Engineer: The target is a DUF192 domain-containing protein from Haladaptatus.

Target sequence: MHVVHRRDGEERTLVAHVEPVDSLRSRVEGLVRLAVRDDYGLVFEFGSVGDRRASTVATPLALDVVWTENGEVTNVARLPRWTGTARGTGDRVFEFSGGVVRNVRPGDELVTSQAQSSRSTE

Starting minibinder: MPPFDVDAAYDALEAALEAGDVPRARRVMLQIMDWYFEHAPPEVFDEPFGGSHSPAERAARRRRRRRARQ

The predicted pose of the binder on its target:
């Protein structure tokens, strides 16, 4: 499963691999992968839209964070290691290693997709 | 020194986060992450995504690892 960034009808793969986080262990293992890979991301799926806080208070690396609501980016933040906190509205929160999302802006789309799922038209 | 008990470390991390004990949470997080960098189970880093090994080969590799731990 990969993450696709869309703007103005243009698409690009942002990271080749995204993994859902559903436990403290998956969170830590995901951070280990973020520390050593630049093709990797984490996604927190909340099942409903709400106010979502992101923090690096116990995280030893800088993170790029993207909040989405039904696929639409609502906020982007870059958190320094240890001392970052930010909030956004969304049903999903994506986390990447620092510097991955510098061209992502509110109003863009960020969606998960299968790597070989190519559809030509509706 | 006793070997690092990652399961106990996860319990300690959870307890520190629940207590708001930031210095302890940071220390335990670094201990766990250092453990992964130096002694990582092969499945965290070595399993190729995208299928360079067949399901049977992956299962055989996991069985060999379990036997080696006996």
């Amino acid at each position: 499963m990969h993450v696709v960034h869309r703007r103005d009808g243009e698409e690009r793969t942002l990271v080749a691999h995204v993994e859902p986080v559903d436990s403290l262990r998956s969170r830590v293992e995901g951070l280990v992968r973020l520390a050593v890979r630049d093709d990797y991301g984490l996604v927190f799926e909340f099942g409903s839209v709400g106010d979502r806080r992101a923090s690096t208070v116990a995280t030893p690396l800088a993170l790029d964070v993207v909040w989405t609501e039904n696929g639409e980016v609502t906020n982007v933040a870059r958190l320094p290691r240890w001392t970052g906190t930010a909030r956004g509205t969304g049903d999903r929160v994506f986390e990447f290693s620092g510097g991955v999302v510098r061209n992502v802006r509110p109003g863009d789309e960020l969606v998960t997709s299968q790597a070989q799922s190519s559809r030509s038209t509706e | 020194m006793p070997p690092f008990d990652v399961d106990a470390a996860y319990d300690a991390l959870e307890a520190a986060l629940e207590a708001g004990d930031v210095p302890r949470a940071r220390r335990v997080m670094l201990q766990i992450m250092d453990w992964y960098f130096e002694h990582a189970p092969p499945e965290v880093f070595d399993e190729p995504f995208g299928g360079s090994h067949s399901p049977a080969e992956r299962a055989a590799r996991r069985r060999r690892r379990r036997r080696a731990r006996q």

Analyst: All structures and outcomes here are computed predictions, with no measurements behind them.

Engineer: What do the binder mutations R26K and M29R do in the first round?

Analyst: The pair comes out far behind the start in the prediction. Binder R26 lies against target W82 and hydrogen-bonds to the target backbone at V57 and W82, while binder M29 nestles among target V28, L31 and A58. The variant cannot be placed reliably, but a charge probably suits that nonpolar patch poorly.

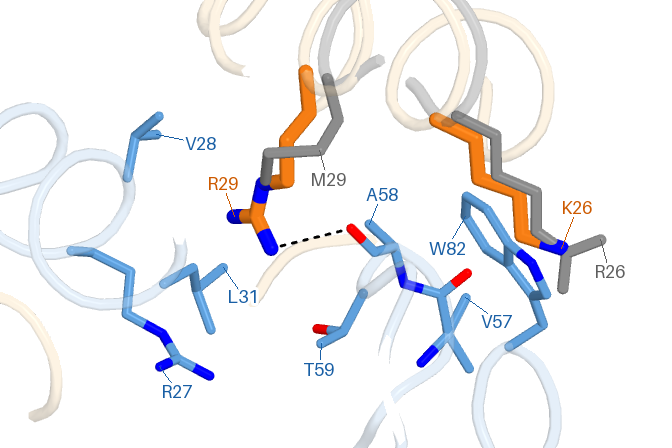
R26K and M29R near target V28, L31, V57 and W82, with old side chains gray, new ones orange and target residues blue. Only one of the repeated predictions is pictured each time, with dashes for its possible hydrogen bonds; the text goes by what most predictions agree on, which may be fewer bonds.

Engineer: What about Y10Q with E14L, in helix 1?

Analyst: They are expected to reduce affinity. Binder Y10 covers target L24, R25 and V28, whereas binder E14 only grazes that leucine. The new binding arrangement is uncertain; losing the broad aromatic ring is one plausible cost.

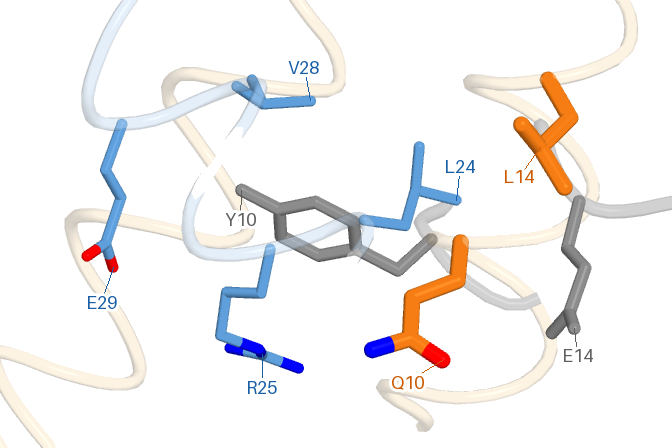
Y10Q and E14L, overlaid on the earlier design's pose, near target L24, R25 and V28.

Engineer: And L13V with M29D?

Analyst: That variant falls far behind in the prediction. Binder L13, in helix 1, normally touches target L24. There is no dependable model of the new contacts, but valine has less reach, and aspartate could be costly to strip of water in methionine's nonpolar surroundings.

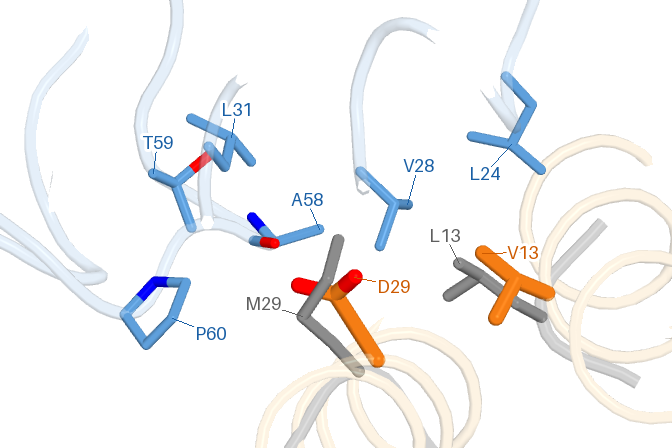
L13V and M29D beside target L24, V28, L31 and A58.

Engineer: How do L13F and F37K fare?

Analyst: Predicted affinity drops. Binder F37, in helix 2, rests on target V32, A35 and V36, none of which offers a countercharge for lysine. The larger residue at binder position 13 may also matter, and the variant's placement is too uncertain to tell.

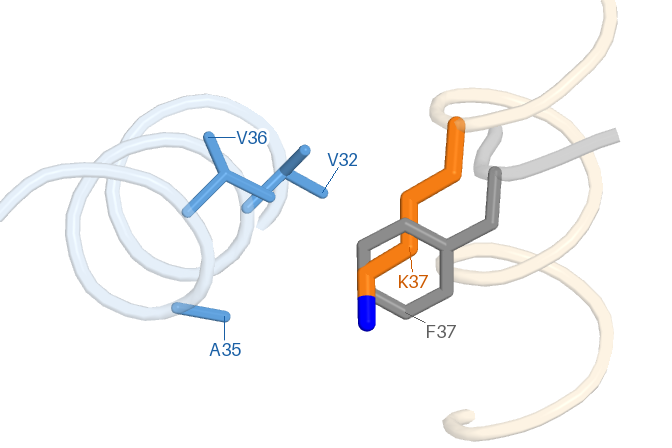
F37K beside target V32, A35 and V36.

Engineer: What does R26K do alone?

Analyst: It comes out behind in the prediction, with no trustworthy bound structure. Lysine keeps the charge, so arginine's flat, hydrogen-bonding tip seems to be what suits target W82 and the nearby backbone. The loss is smaller than in the first round, suggesting that M29R adds harm of its own.

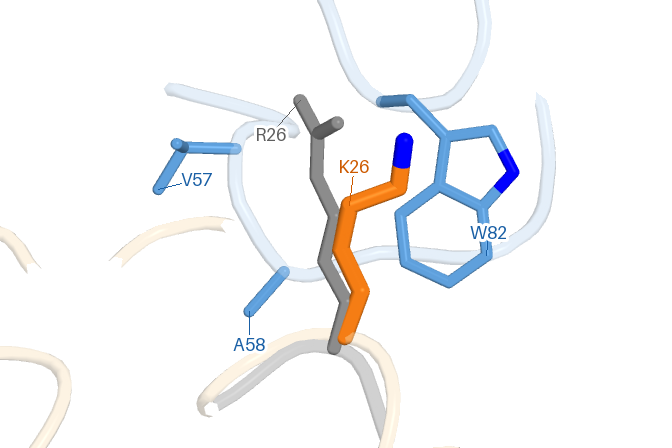
R26K beside target V57, A58 and W82.

Engineer: What happens with Y36P?

Analyst: A large loss of affinity is expected. Binder Y36 hydrogen-bonds to target E29 and leans on both it and target V32. The new contacts are unresolved, but proline cannot supply that bond and may distort helix 2.

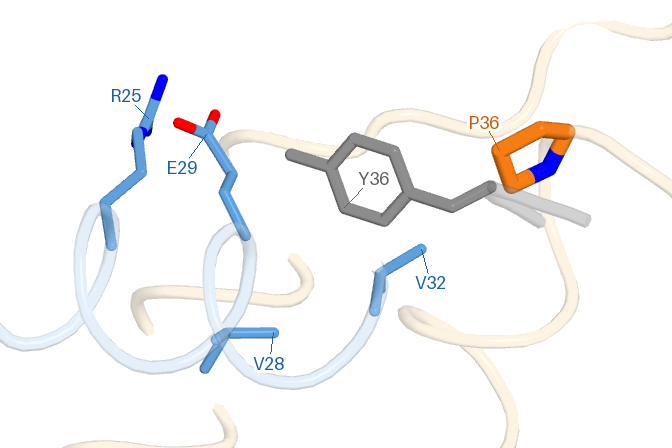
Y36P near target V28, E29 and V32.

Engineer: And R61A with R65W, in helix 4?

Analyst: These come out ahead in the prediction, and both enter the best design so far. Neither arginine holds a steady contact, whereas binder A61 meets target V36 and binder W65 meets target P60. Binder M29 also reaches that proline, and binder A68 gains a backbone hydrogen bond with target R81, though binder F45 leaves target V36. Added nonpolar contact probably helps, but neither mutation can be credited alone.

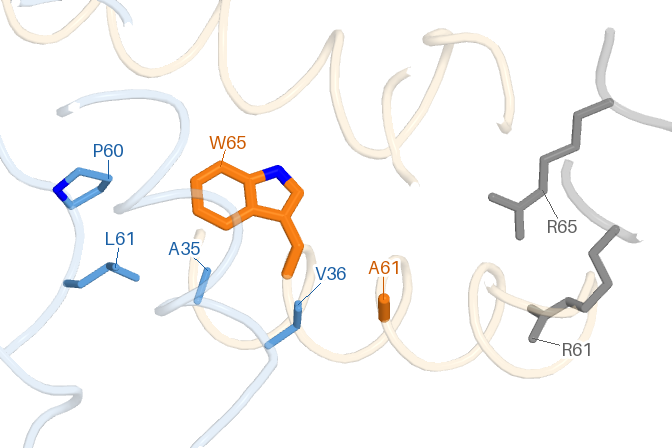
R61A and R65W near target V36 and P60, with the old binder overlaid on the new pose.

Engineer: On that design, what do M29W and P48W do?

Analyst: They are expected to reduce affinity sharply. Binder W29 keeps methionine's partners, adding target V32 and a hydrogen bond to the backbone of target A58. Binder W48, in helix 3, reaches target E29 and V32. However, binder Y10, L30 and M33 lose target L24, P60 and L31, respectively, so the added bulk may unseat neighboring side chains.

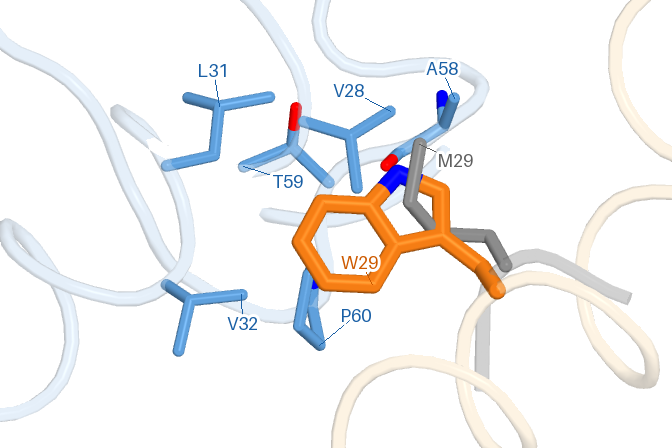
M29W among target V28, L31, V32, A58 and P60.

Engineer: How about F37A with E47D?

Analyst: The prediction puts them behind. Alanine gives up binder F37's hold on target V32, A35 and V36, although binder F45 regains the last of these. Binder residue 47 only brushes the target in either form, so the missing ring is the likelier cause.

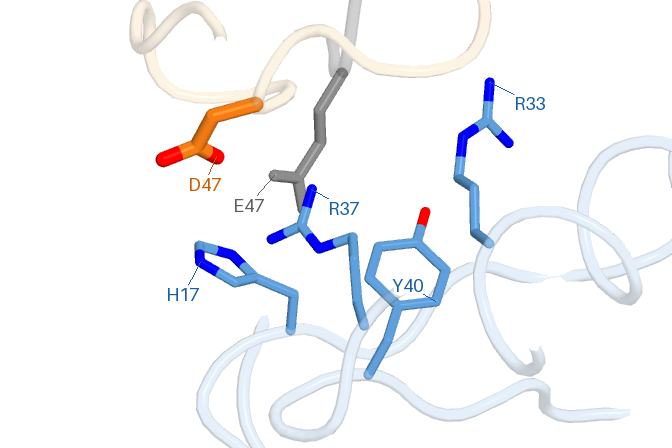
E47D near target H17, R33 and R37.

Engineer: What does the loop mutation G50I do?

Analyst: Predicted affinity is about unchanged, and the mutation is not kept. The glycine has no stable contact and isoleucine merely skims target R37, apparently too little to matter.

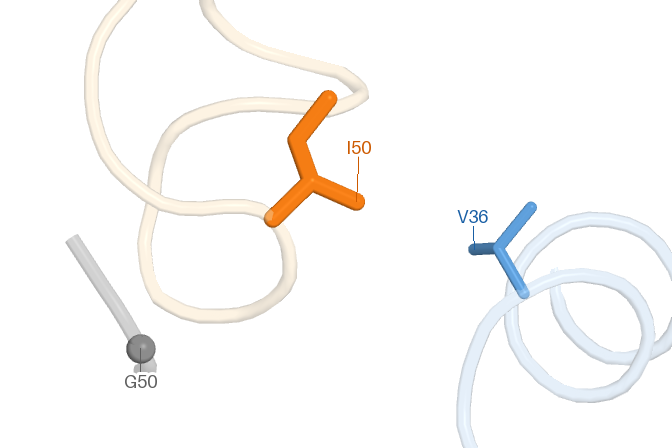
G50I near target V36, with the old binder overlaid on the new pose.

Engineer: And L13K?

Analyst: It is expected to reduce affinity. Lysine drops leucine's contact with target L24, and binder M29 slips away from target P60. This suggests that a nonpolar side chain here helps seat the binder.

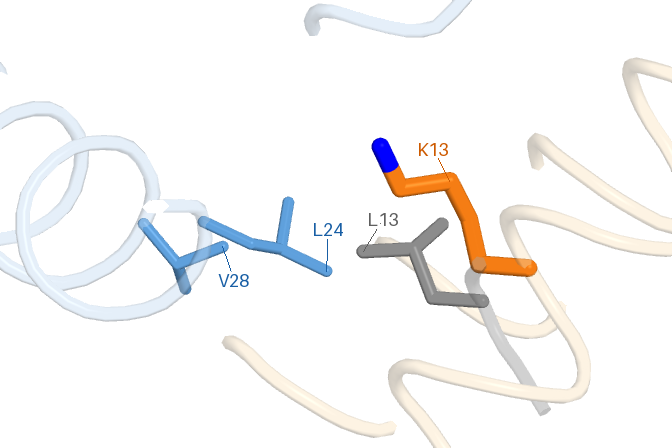
L13K beside target L24 and V28.

Engineer: Where does a round with Y10F and M29S land?

Analyst: Behind the best design so far, in the prediction. Binder F10 retains tyrosine's contacts with target L24, R25 and V28. Binder S29 hydrogen-bonds to the target backbone at A58, but forfeits methionine's packing against target V28, L31, A58 and P60. That looks like a poor trade, though the two mutations are not separated.

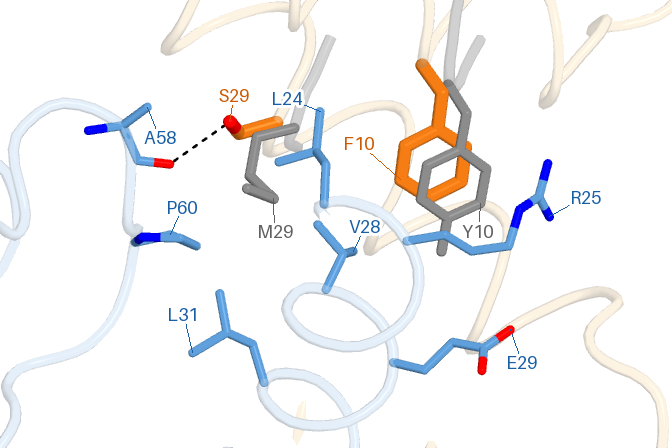
Y10F and M29S near target L24, R25, V28, L31 and A58.

Engineer: What about H39S, in helix 2?

Analyst: It comes out far ahead in the prediction and is carried forward. Neither histidine nor serine steadily touches the target, so direct contacts do not explain this. Elsewhere, binder P48 gains contact with target E29 and a backbone hydrogen bond with target R33, and binder F49 gains target V32, while binder Y36 stops packing against target E29. Serine may let helix 3 settle differently.

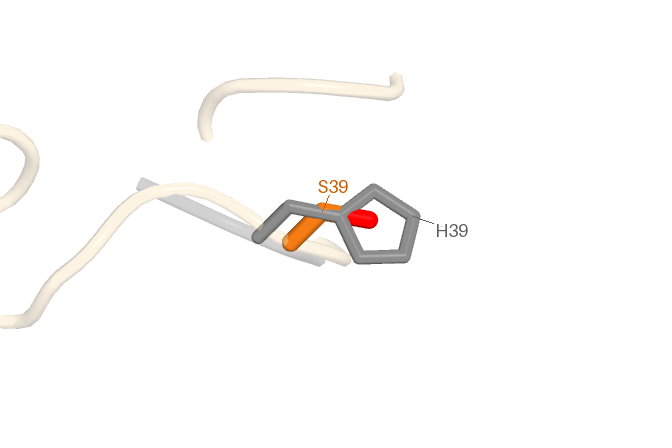
H39S, with no target residue close enough to draw.

Engineer: From there, how do L30M and F49I do?

Analyst: Expected affinity falls steeply. Binder M30 touches target P60 and W82, as leucine does. Binder F49 spans target V32, R33, V36, R37 and Y40, with a backbone hydrogen bond to the tyrosine, but isoleucine keeps only the valines. Binder M29 also loses target L31, and binder P48 loses target E29. The ring's reach probably matters.

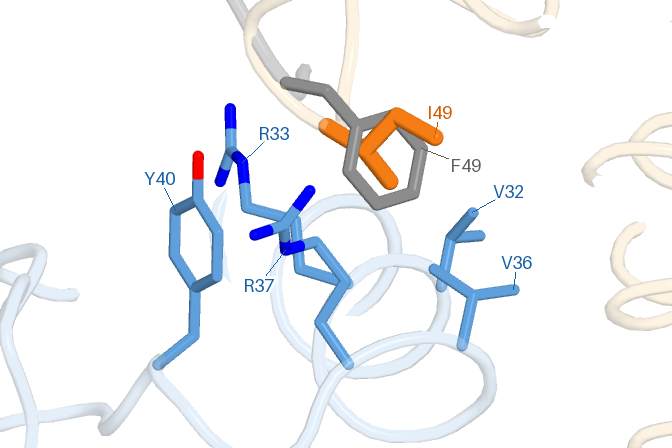
F49I against target V32, R33, V36, R37 and Y40.

Engineer: And E14W with R26W?

Analyst: They land far behind in the prediction. Binder W14 makes fuller contact with target L24, and binder W26 still lies against target W82, but the hydrogen bonds to the target backbone at V57 and W82 disappear. As with lysine, this points to a need for arginine's bonding geometry.

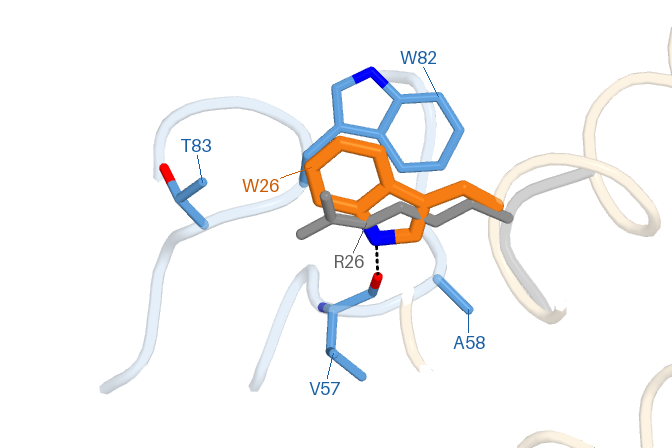
R26W beside target V57, A58 and W82.

Engineer: What comes of M29V with P48D?

Analyst: They are expected to reduce affinity greatly. Binder V29 keeps target V28 and picks up target W82, but loses target L31 and P60. Binder D48 retains the backbone bond with target R33 while bringing a negative charge close to target E29. Binder Y10 also loses target L24, and binder F49 loses its packing on target R37 and its bond with target Y40. Poorer fit and repulsion may both contribute.

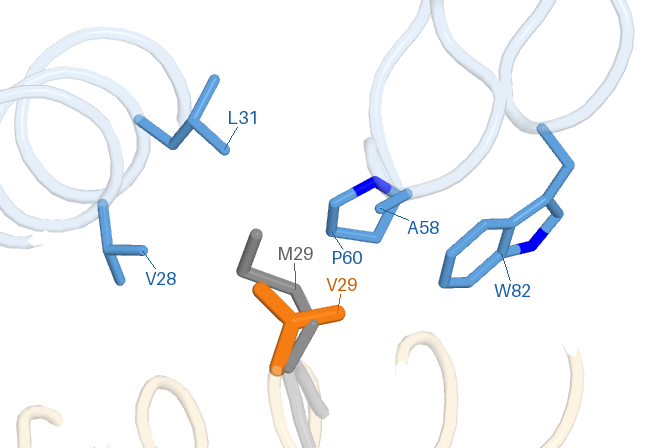
M29V among target V28, L31, P60 and W82.

Engineer: How about E47S with P48L?

Analyst: This pair is expected to enhance affinity and joins the best design so far. Binder residue 47 has no lasting contact either way. Binder L48 shifts packing from target R33 to V32, keeping the backbone bond with that arginine and the contact with target E29. Binder M29 and Y36 regain packing on target A58 and E29, respectively, while binder R64 loses a bond to the backbone of target A35. Leucine may fit this surface better, though serine could contribute.

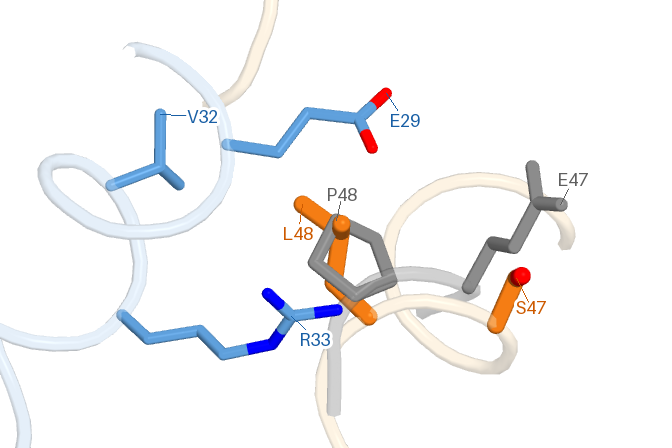
E47S and P48L near target E29, V32 and R33.

Engineer: And R64L, in helix 4?

Analyst: It comes out about level in the prediction and is not kept. Leucine preserves the contact with target V36, but loses arginine's hydrogen bond to that residue's backbone and its salt bridge with target D38. Those polar links may add little net benefit, perhaps because water competes for them.

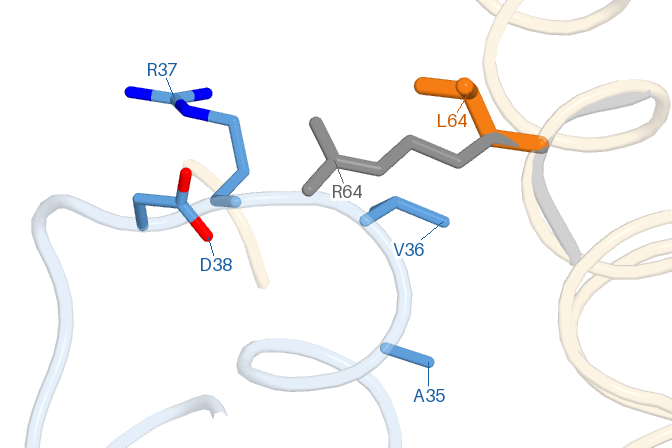
R64L beside target V36 and D38.

Engineer: Which design is best overall?

Analyst: The one carrying H39S, E47S, P48L, R61A and R65W. It is far ahead of the start in the prediction, with a confidently modelled interface.

Its sequence: MPPFDVDAAYDALEAALEAGDVPRARRVMLQIMDWYFESAPPEVFDSLFGGSHSPAERAAARRRWRRARQ

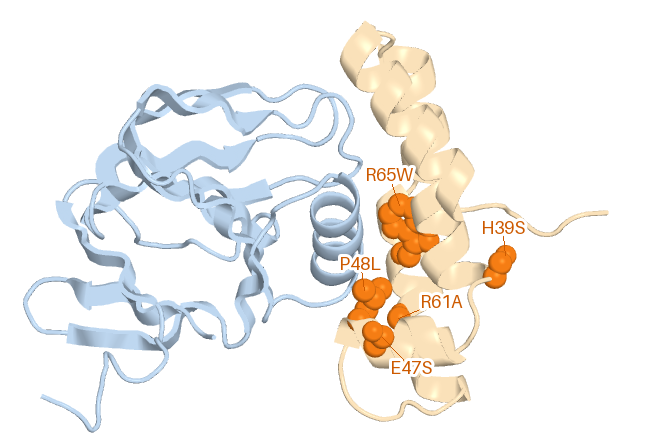
The final complex, with the target pale blue, the binder pale orange and side chains that differ from the start as orange spheres.

Engineer: So what does this target want from a binder?

Analyst: The predictions favor well-fitted nonpolar side chains over target L24, V28, L31, V32, V36 and P60. On the binder, that means leucine at 13, flexible methionine at 29 and aromatic rings at 10, 36, 37 and 49, supported by L30 and M33. They also favor arginine at binder position 26, bonding to the target backbone at V57 and W82.

Around that core, they favor binder S39, away from the interface, and the pairs S47 with L48 and A61 with W65. Much of the evidence comes from paired mutations, but it argues against lysine at binder positions 13 and 37, proline at 36, an acid at 48 beside target E29, and charged, short or very bulky side chains at binder position 29.